The target is a helix-turn-helix protein from Pseudomonas.

Target sequence: MDVKQAFGIALRNARKRQKLTQEDFSIVSSRTYLSCLERGTKAVSLEKVVELTERLGIHPLALIVETFLVIDPGLDLEQLVDSVKSEMKKPS

Starting nanobody, numbered sequentially along the chain: QVQLVESGGGLVQPGGSLRLSCAASGFIADFPLSSWVRQAPGEGFEWVSSIDFDGDTYDGDSAKGRFTTSRDDAKNTLYLQMSNLQPEDTGVYYCATLQYDSKKGFSRSWGQGTQVTVSS

Modelled complex:
């Protein structure tokens, strides 16, 4: 599964968990653009991720982490988080 | 903790069909993503297909045109309908799910797998 498809799935799942419709994002992004993101037909910018997650009420990294959990069936959340922590705190 | 049990594997001739089932202990319609993954003898895991929260399906290259993923929410069961099976489809087929719980967050479960053997 490519990253655009995985992001689209993650975005739709996060939106539905918050009981929001695509129309609820109309102030920040068009309904057509949101549909493209959720179907994985358009790439997303980091700035757009920040805007979307502000509306969702979640941290931008939470949406990105969910995206990678969607991509890799063998990856779990603790393994991913531990990997990121290890890279950020590696002694040189 | 969600438990997954695959069934429906077996021996089939080339060109044949099988329907795999994955029975879940949790409510499968609440899963952000459910996937079929396979492993041939001596090889790594290959993504076969996925179905999301809304019932939309995503197919890997090996599944396109031959395999159909579906879900029966009333039975809490994920299906893989395989047609035109070939020897290269031989392997152990697993279902894997990504779950979300509002208190515990994300977790993942795998089944034990079901053997599919395609040979004359």
């Amino acid at each position: 599964m490519d990253v655009k498809q995985a992001f689209g799935i993650a975005l739709r799942n996060a939106r539905k968990r918050q009981k929001l419709t695509q129309e609820d994002f109309s102030i920040v992004s068009s309904r057509t653009y949101l549909s493209c993101l959720e179907r994985g037909t358009k790439a997303v910018s980091l700035e757009k991720v920040v805007e979307l997650t502000e509306r969702l009420g979640i941290h931008p990294l939470a949406l990105i982490v969910e995206t990678f959990l969607v991509i890799d069936p063998g990856l779990d959340l603790e393994q991913l988080v531990d990997s990121v922590k290890s890279e950020m705190k590696k002694p040189s | 903790q969600v438990q997954l049990v695959e069934s429906g594997g077996g021996l089939v001739q080339p060109g044949g069909s099988l329907r795999l089932s994955c029975a879940a202990s949790g409510f499968i319609a609440d899963f952000p993503l459910s996937s079929w993954v396979r492993q041939a003898p001596g090889e790594g895991f290959e993504w076969v297909s996925s179905i999301d929260f809304d019932g939309d399906t995503y197919d890997g290259d090996s599944a396109k045109g031959r395999f159909t993923t579906s879900r029966d929410d009333a039975k809490n069961t994920l299906y893989l309908q395989m047609s035109n099976l070939q020897p290269e489809d031989t392997g152990v087929y697993y279902c894997a799910t990504l779950q979300y719980d509002s208190k515990k967050g994300f977790s993942r479960s795998w089944g034990q797998g079901t053997q599919v053997t395609v040979s004359s």

All structures and outcomes described here come from computation, and none reflects a measured affinity.

## Mutant 1: K104Y

With K104Y, predicted binding is essentially unaffected. The binder's K104 lies in CDR3 but makes no steady contact with the target, and neither does the tyrosine that replaces it. Exchanging a positive charge for an aromatic ring is a substantial chemical change, yet it seems to matter little in a side chain that has no partner. The starting design remains the incumbent, the best design so far.

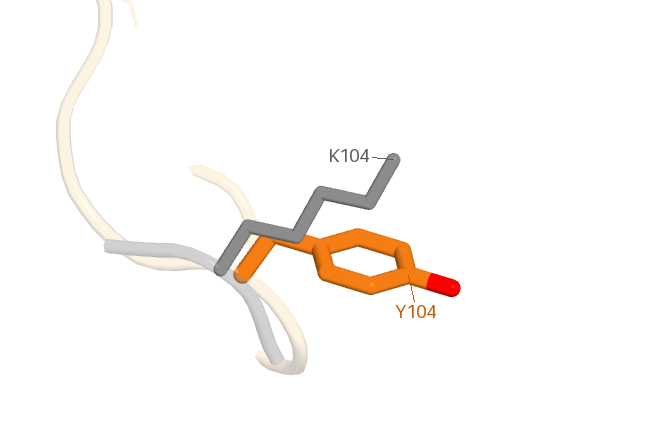
K104Y has no target residue near enough to draw; in the close-ups, the old side chain is gray, the new one orange and the target's residues blue. Here and below, any dashes link polar atoms that lie close in one sampled model; a bond that most other predictions lack is treated as absent in the text.

## Mutant 2: R108L

The edit R108L greatly diminishes predicted binding. In the incumbent, R108 of CDR3 hydrogen bonds to the backbone of the target's L69, D72, P73 and L75, and rests against P73. This stretch is where a target helix ends and turns into a loop, a setting that typically leaves carbonyl oxygens free to accept hydrogen bonds. Arginine can donate to them in several directions, whereas a leucine side chain cannot donate at all. The mutant has no reliably modelled placement on the target, suggesting that the arginine anchors the complex. R108 stays.

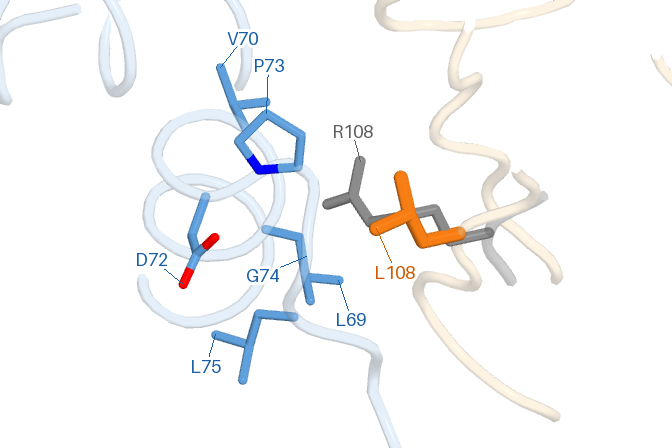
R108L, laid onto the earlier design's pose, with target residues L69, V70, D72, P73, G74 and L75.

## Mutant 3: D56N

Predicted binding strength for the D56N mutant seems level with that of the incumbent. D56, in the binder's CDR2, forms a salt bridge with the target's R12, while the neutral asparagine only grazes that residue. The binder's D52 and D54 also pair with R12 in the incumbent, so the charge at position 56 is probably redundant. The edit is not carried forward.

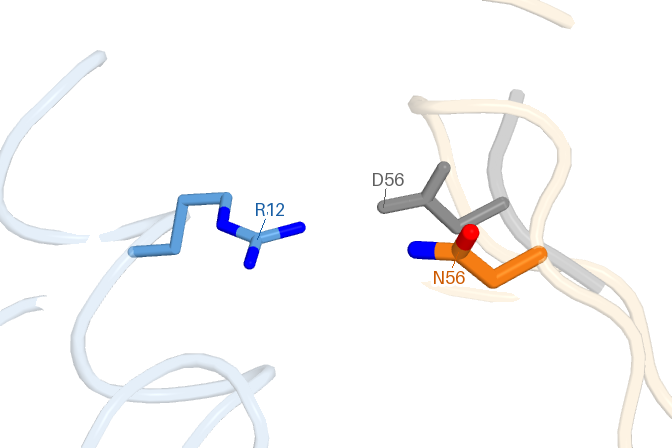
D56N beside the target's R12.

## Mutant 4: L98I

Modelled binding with L98I holds about steady. The CDR3 leucine packs against the target's L69. Isoleucine, which branches closer to the backbone, instead brushes the target's N13 and V70, and the binder's W110 loses its hydrogen bond to the backbone of the target's P73. Neither loss carries an evident cost, so this position appears to tolerate some change in hydrophobic shape. The incumbent keeps L98.

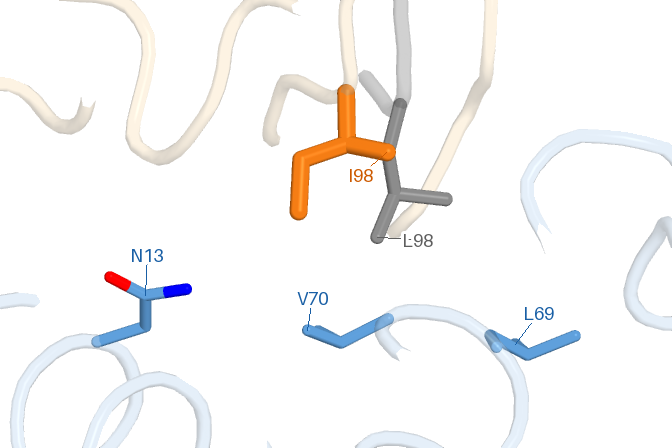
L98I with target residues N13, L69 and V70.

## Mutant 5: L33V

For the binder in complex with the target, L33V is predicted to enhance affinity. L33 of CDR1 lies against the target's M1 and V70. The shorter valine keeps V70 and gives up M1, while the binder's D52 gains packing against the target's I9. A plausible reading is that a smaller hydrophobic side chain lets the neighboring CDR2 settle more closely onto the target. This mutant becomes the incumbent.

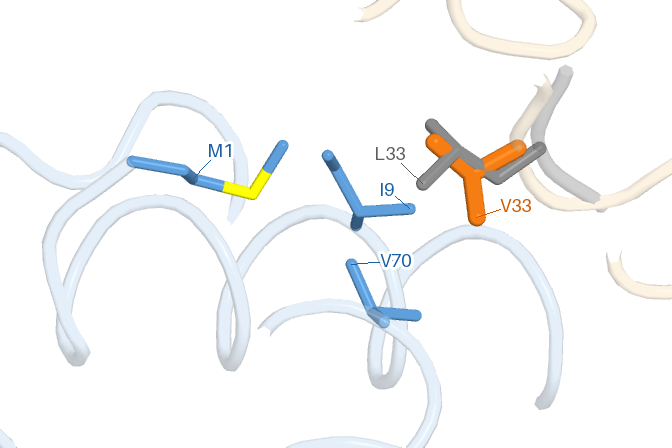
L33V with target residues M1, I9 and V70.

## Mutant 6: S35A+Y58L+Y100H

S35A+Y58L+Y100H renders the binder far less potent in predicted binding. The edits touch separate parts of the incumbent's interface: S35 in CDR1 meets the target's P73, Y58 in CDR2 covers its M1, Q5 and I9, and Y100 in CDR3 leans on its R17. Alanine removes a hydroxyl, leucine removes a broad aromatic face, and histidine supplies a smaller, more polar ring. The mutant cannot be placed on the target with confidence, so its contacts are unknown, and the loss cannot be assigned to any one edit. None is kept.

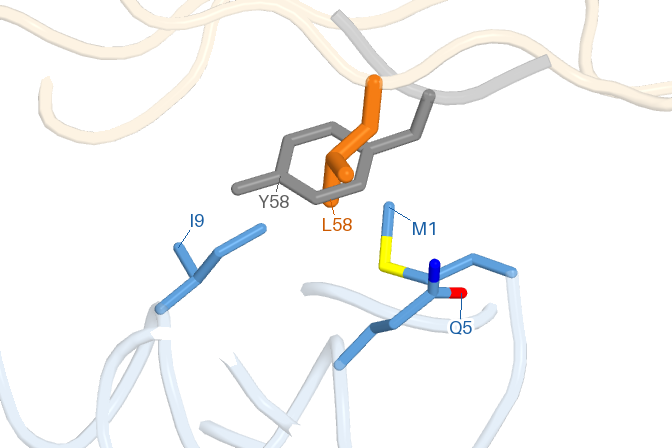
The Y58L edit with target residues M1, Q5 and I9.

## Mutant 7: D54L

On making the edit D54L, predicted binding suffers. The CDR2 aspartate packs against the target's R12 and forms salt bridges with both R12 and K16. Leucine preserves the packing but cannot pair with either charge. The contrast with D56N is useful: R12 has other acidic partners, but D54 is the binder's only acidic partner for K16. That may be why this carboxylate is harder to spare, and the incumbent retains it.

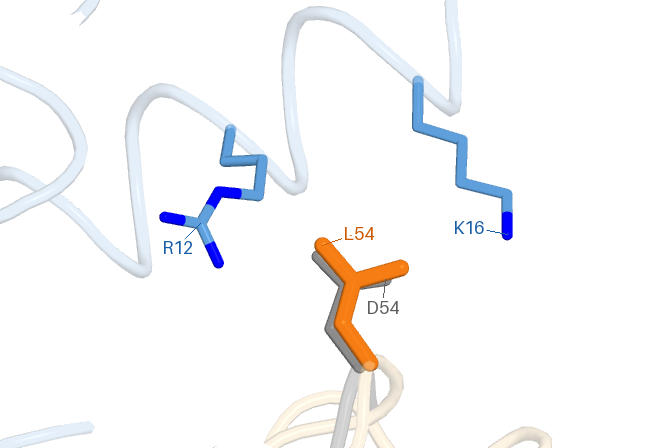
D54L with the target's R12 and K16.

## Mutant 8: P32G+L98M+F106W

In mutant P32G+L98M+F106W, computed binding to the target is diminished. The binder's P32, in CDR1, packs against the target's N13, which glycine scarcely reaches. Methionine at position 98 keeps the leucine's contacts with the target's L69 and V70. In CDR3, F106 lies against the target's E66 and L69, whereas the tryptophan here lies against R17 and E66, leaving the hydrophobic L69. The binder's F31 also comes to rest on the target's K16 and R17.

Replacing a rigid proline with glycine may loosen CDR1, and the tryptophan may be poorly seated, but this combination does not separate those possibilities. The incumbent is unchanged.

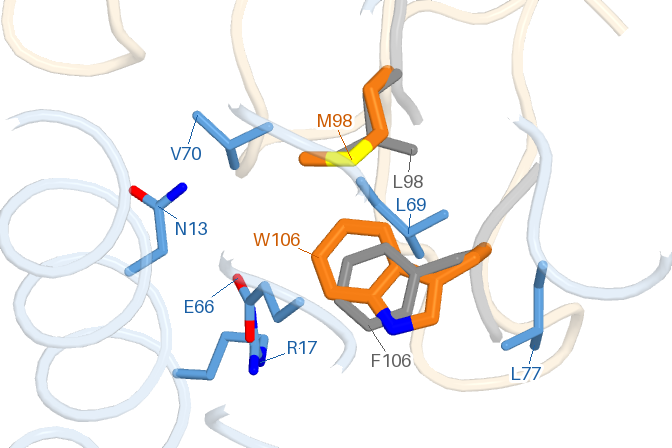
The F106W and L98M edits with target residues N13, R17, E66, L69, V70 and L77.

## Mutant 9: Y100N

Binding strength for the Y100N mutant is predicted to be higher than for the incumbent. The CDR3 tyrosine simply packs against the target's R17. Asparagine maintains that contact and adds hydrogen bonds to the target's N13 and R17, while the binder's Y58 gains a hydrogen bond to the target's R12. A short amide can both donate and accept hydrogen bonds, which seems to suit this polar face of the helix better than a bulky ring does. The new incumbent carries L33V+Y100N.

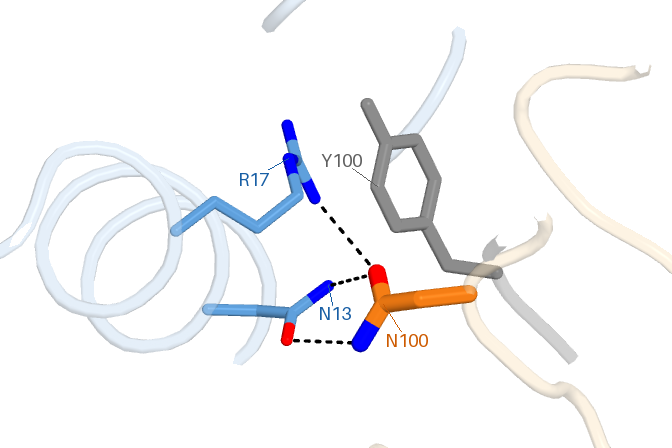
Y100N with the target's N13 and R17.

## Mutant 10: P32R+D52I+L98I

Predicted binding with P32R+D52I+L98I worsens sharply. Where the binder's proline only packed against the target's N13, R32 makes a backbone hydrogen bond with N13 and a salt bridge with the target's E66, but it also presses against the like-charged R17. I52 touches the target's I9 and R12 without the aspartate's salt bridge to R12. I98 meets the target's L69 and V70, much as leucine does. Elsewhere, the binder's V33 loses the target's V70, and Y58 loses both its packing on M1 and its hydrogen bond to R12.

Since L98I alone was neutral in an earlier background, suspicion falls on the charge changes at positions 32 and 52, though neither is isolated. The edits are discarded.

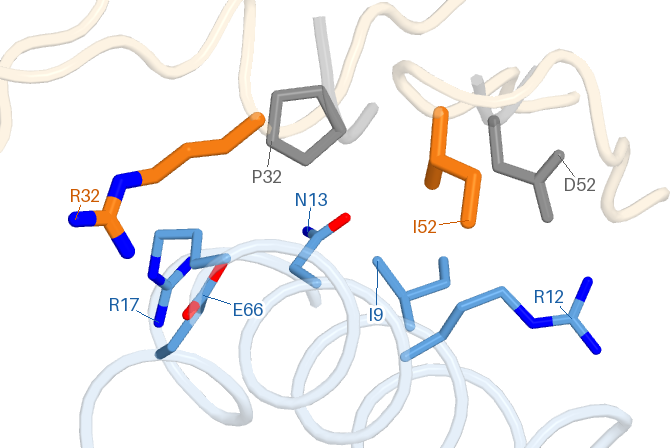
The P32R and D52I edits with target residues I9, R12, N13, R17 and E66.

## Mutant 11: S35T+Y58R+L98I

In the modelled complex, S35T+Y58R+L98I is a strongly affinity-reducing change. In the incumbent, S35 lightly touches the target's P73, L98 packs against its L69 and V70, and Y58 spans its M1, Q5 and I9 while hydrogen bonding to R12. No dependable pose emerges for the mutant. An arginine at position 58 would replace a flat ring with a positive charge near the target's R12, and threonine would add bulk at position 35. Either could contribute, and mutant 6 also altered both positions. The incumbent stands.

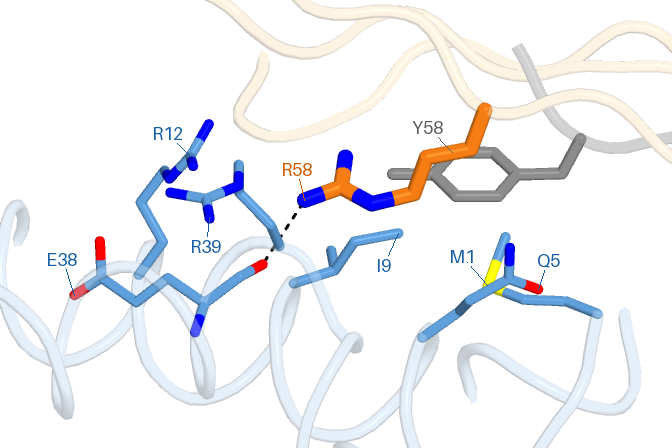
The Y58R edit with target residues M1, Q5, I9, R12, E38 and R39.

## Mutant 12: D56E

D56E leaves the binder neither more nor less potent in predicted binding. In the current incumbent, D56 is only in glancing contact with the target's R12, and the longer glutamate finds no steady partner. Together with D56N, this suggests that position 56 is peripheral, since neither removing the charge nor extending its reach makes a clear difference. Aspartate is retained.

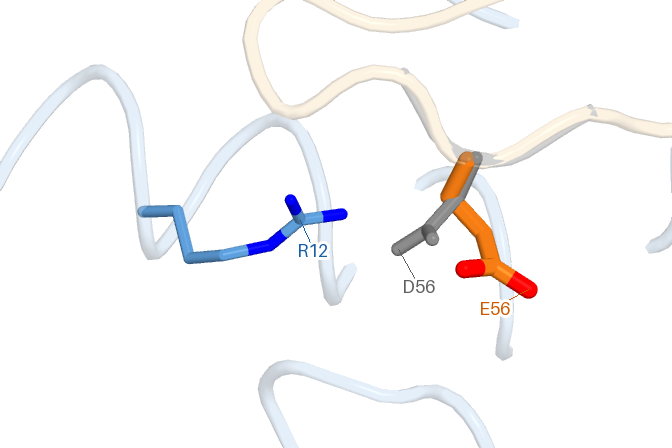
D56E beside the target's R12.

## Mutant 13: F31I+P32I+F106W

With F31I+P32I+F106W, predicted binding improves. The binder's position 31 has no steady target contact before or after. I32 keeps the proline's packing on the target's N13 and extends to E66. W106 keeps the phenylalanine's contacts with the target's E66 and L69, reaches A62, V65 and L77 as well, and hydrogen bonds to E66. The binder's W110 loses its hydrogen bond to the backbone of the target's P73.

Tryptophan seems well suited here, offering a wide ring for the hydrophobic patch and an NH for the neighboring glutamate. However, the same edit sat differently in mutant 8, which fared worse, so its value may depend on the surrounding residues. The gain belongs to the combination, and all three edits join the incumbent.

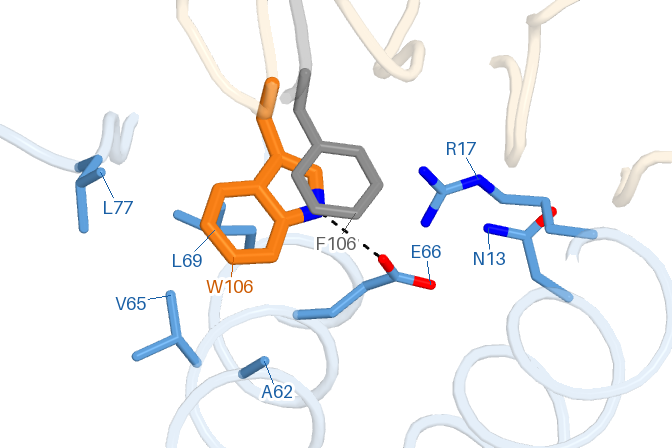
The F106W edit with target residues N13, R17, A62, V65, E66, L69 and L77.

## Mutant 14: I32Y+D52V+W106K

Mutant I32Y+D52V+W106K shows greatly diminished binding in the prediction. The binder's Y32 retains the target's N13 and E66, adding contact with V70 and a hydrogen bond to E66. V52 still touches the target's I9 but gives up the salt bridge to R12. The binder's D56 now pairs with that arginine, while F53 loses contact with it. K106 packs against the target's E66 and L69 and forms a salt bridge with E66, but abandons A62, V65 and L77 and sits near the positive R17.

As in mutant 10, a new salt bridge to E66 comes with likely repulsion from R17 and the loss of D52. The individual costs are unresolved, and no edit is kept.

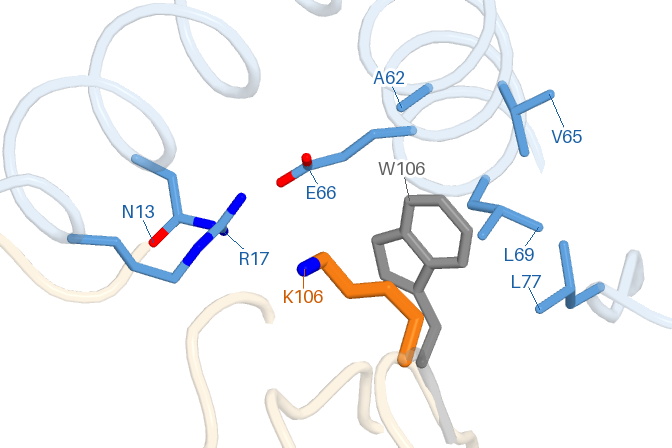
The W106K edit with target residues N13, R17, A62, V65, E66, L69 and L77.

## Mutant 15: S50Y

Expected binding strength for the S50Y mutant is far lower than for the incumbent. The small CDR2 serine only skims the target's M1, and with tyrosine in its place the complex has no trustworthy pose. The likeliest explanation is crowding, because the binder's W47 and Y58 already pack around M1. A light contact does not necessarily mean there is room to fill. S50 stays.

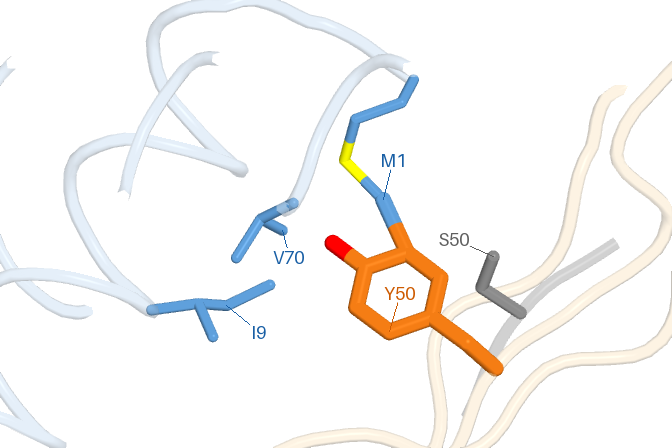
S50Y with target residues M1, I9 and V70.

## Mutant 16: R108T

Computed binding with R108T worsens greatly. Threonine makes only faint contact with the target's P73 and L75, and the arginine's hydrogen bonds to the backbone of L69, D72, P73 and L75 all disappear. The binder's W110 recovers its bond to the target's P73 backbone, evidently without compensating. Hydrophobic leucine and short, polar threonine both fare badly here, which suggests that the site needs arginine's reach together with its hydrogen bond donors. The incumbent keeps R108.

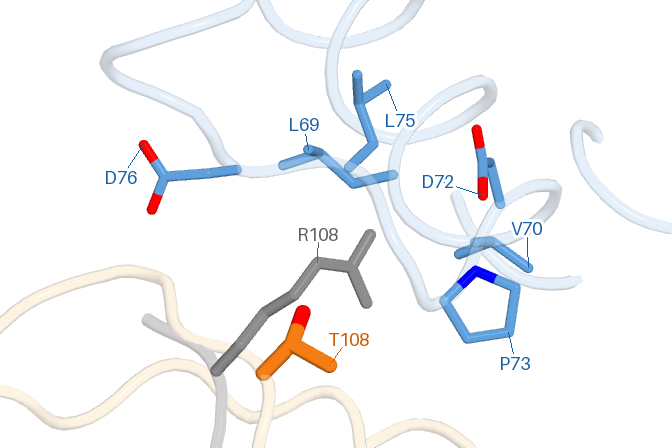
R108T with target residues L69, V70, D72, P73, L75 and D76.

## Mutant 17: I32K

For the binder on this target, I32K is predicted to reduce affinity by a wide margin. Isoleucine packs against the target's N13 and E66, while lysine retains only N13 and forms no salt bridge with the glutamate. The changes spread to CDR3: N100 loses its hydrogen bond to the target's N13 and its packing on R17, and W106 loses the target's V65. The binder's D56 and W110 gain polar bonds to the target's R12 and P73, respectively, but these do not offset the loss. A compact, uncharged residue at position 32 probably helps seat its CDR3 neighbors. I32 is retained.

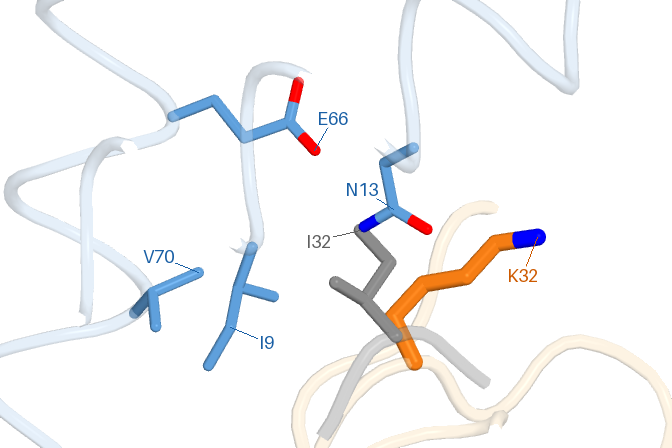
I32K with target residues I9, N13, E66 and V70.

## Mutant 18: Y58H

Y58H renders the binder much less potent at binding the target, according to the prediction. Tyrosine covers the target's M1, Q5 and I9, whereas histidine keeps M1 and I9 but loses Q5. That modest difference does not fully explain so large a drop, although a smaller, more polar ring may shield the hydrophobic surface less well. This single edit supports the idea that replacing Y58 contributed to the losses in mutants 6 and 11. The incumbent stands.

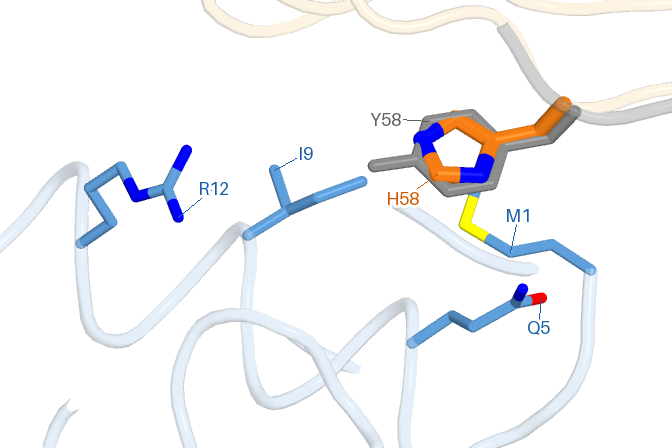
Y58H with target residues M1, Q5, I9 and R12.

## The resulting design

The best design overall is mutant 13, which differs from the start by F31I+P32I+L33V+Y100N+F106W. It is predicted to bind far better than the starting nanobody, and its interface is modelled with confidence.

Final sequence: QVQLVESGGGLVQPGGSLRLSCAASGFIADIIVSSWVRQAPGEGFEWVSSIDFDGDTYDGDSAKGRFTTSRDDAKNTLYLQMSNLQPEDTGVYYCATLQNDSKKGWSRSWGQGTQVTVSS

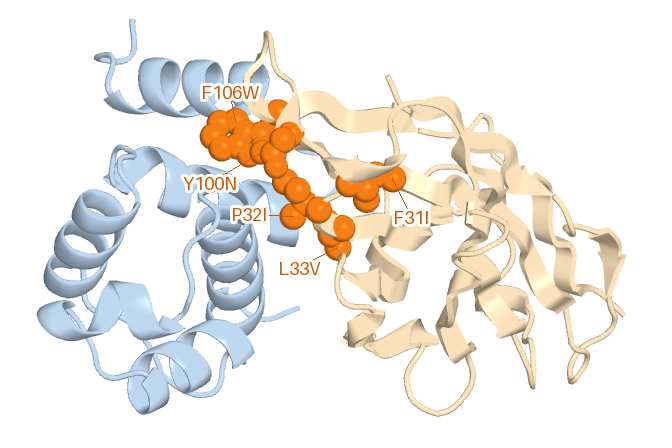
The whole final complex, with the target pale blue, the binder pale orange and the side chains that differ from the start as orange spheres.

## What the target wants

The predictions favor an arginine at binder position 108, bonding to the target's backbone from L69 to L75. Nearby, they favor hydrophobic cover: a small valine at 33 against the target's V70, an aliphatic residue at 98 against L69 and V70, and, alongside I31 and I32, a tryptophan at 106 over A62, V65, E66, L69 and L77. The binder's framework residues V37 and W47 also meet the target's P73, though neither is tested.

Along the target's first helix, the preferred partners are tyrosine at 58 over M1, Q5 and I9, aspartate at 54 for R12 and K16, and asparagine at 100 for N13 and R17. Aspartate at 52 probably matters for R12 too, although it is only ever replaced in combination. Positions 56 and 104 tolerate the edits tried.

The predictions argue against shortening R108, replacing Y58, putting a bulky ring at position 50 or stripping the charge from D54. They also discourage positive side chains at 32 and, less certainly, at 106, where the target's E66 offers a salt bridge but its R17 lies close by.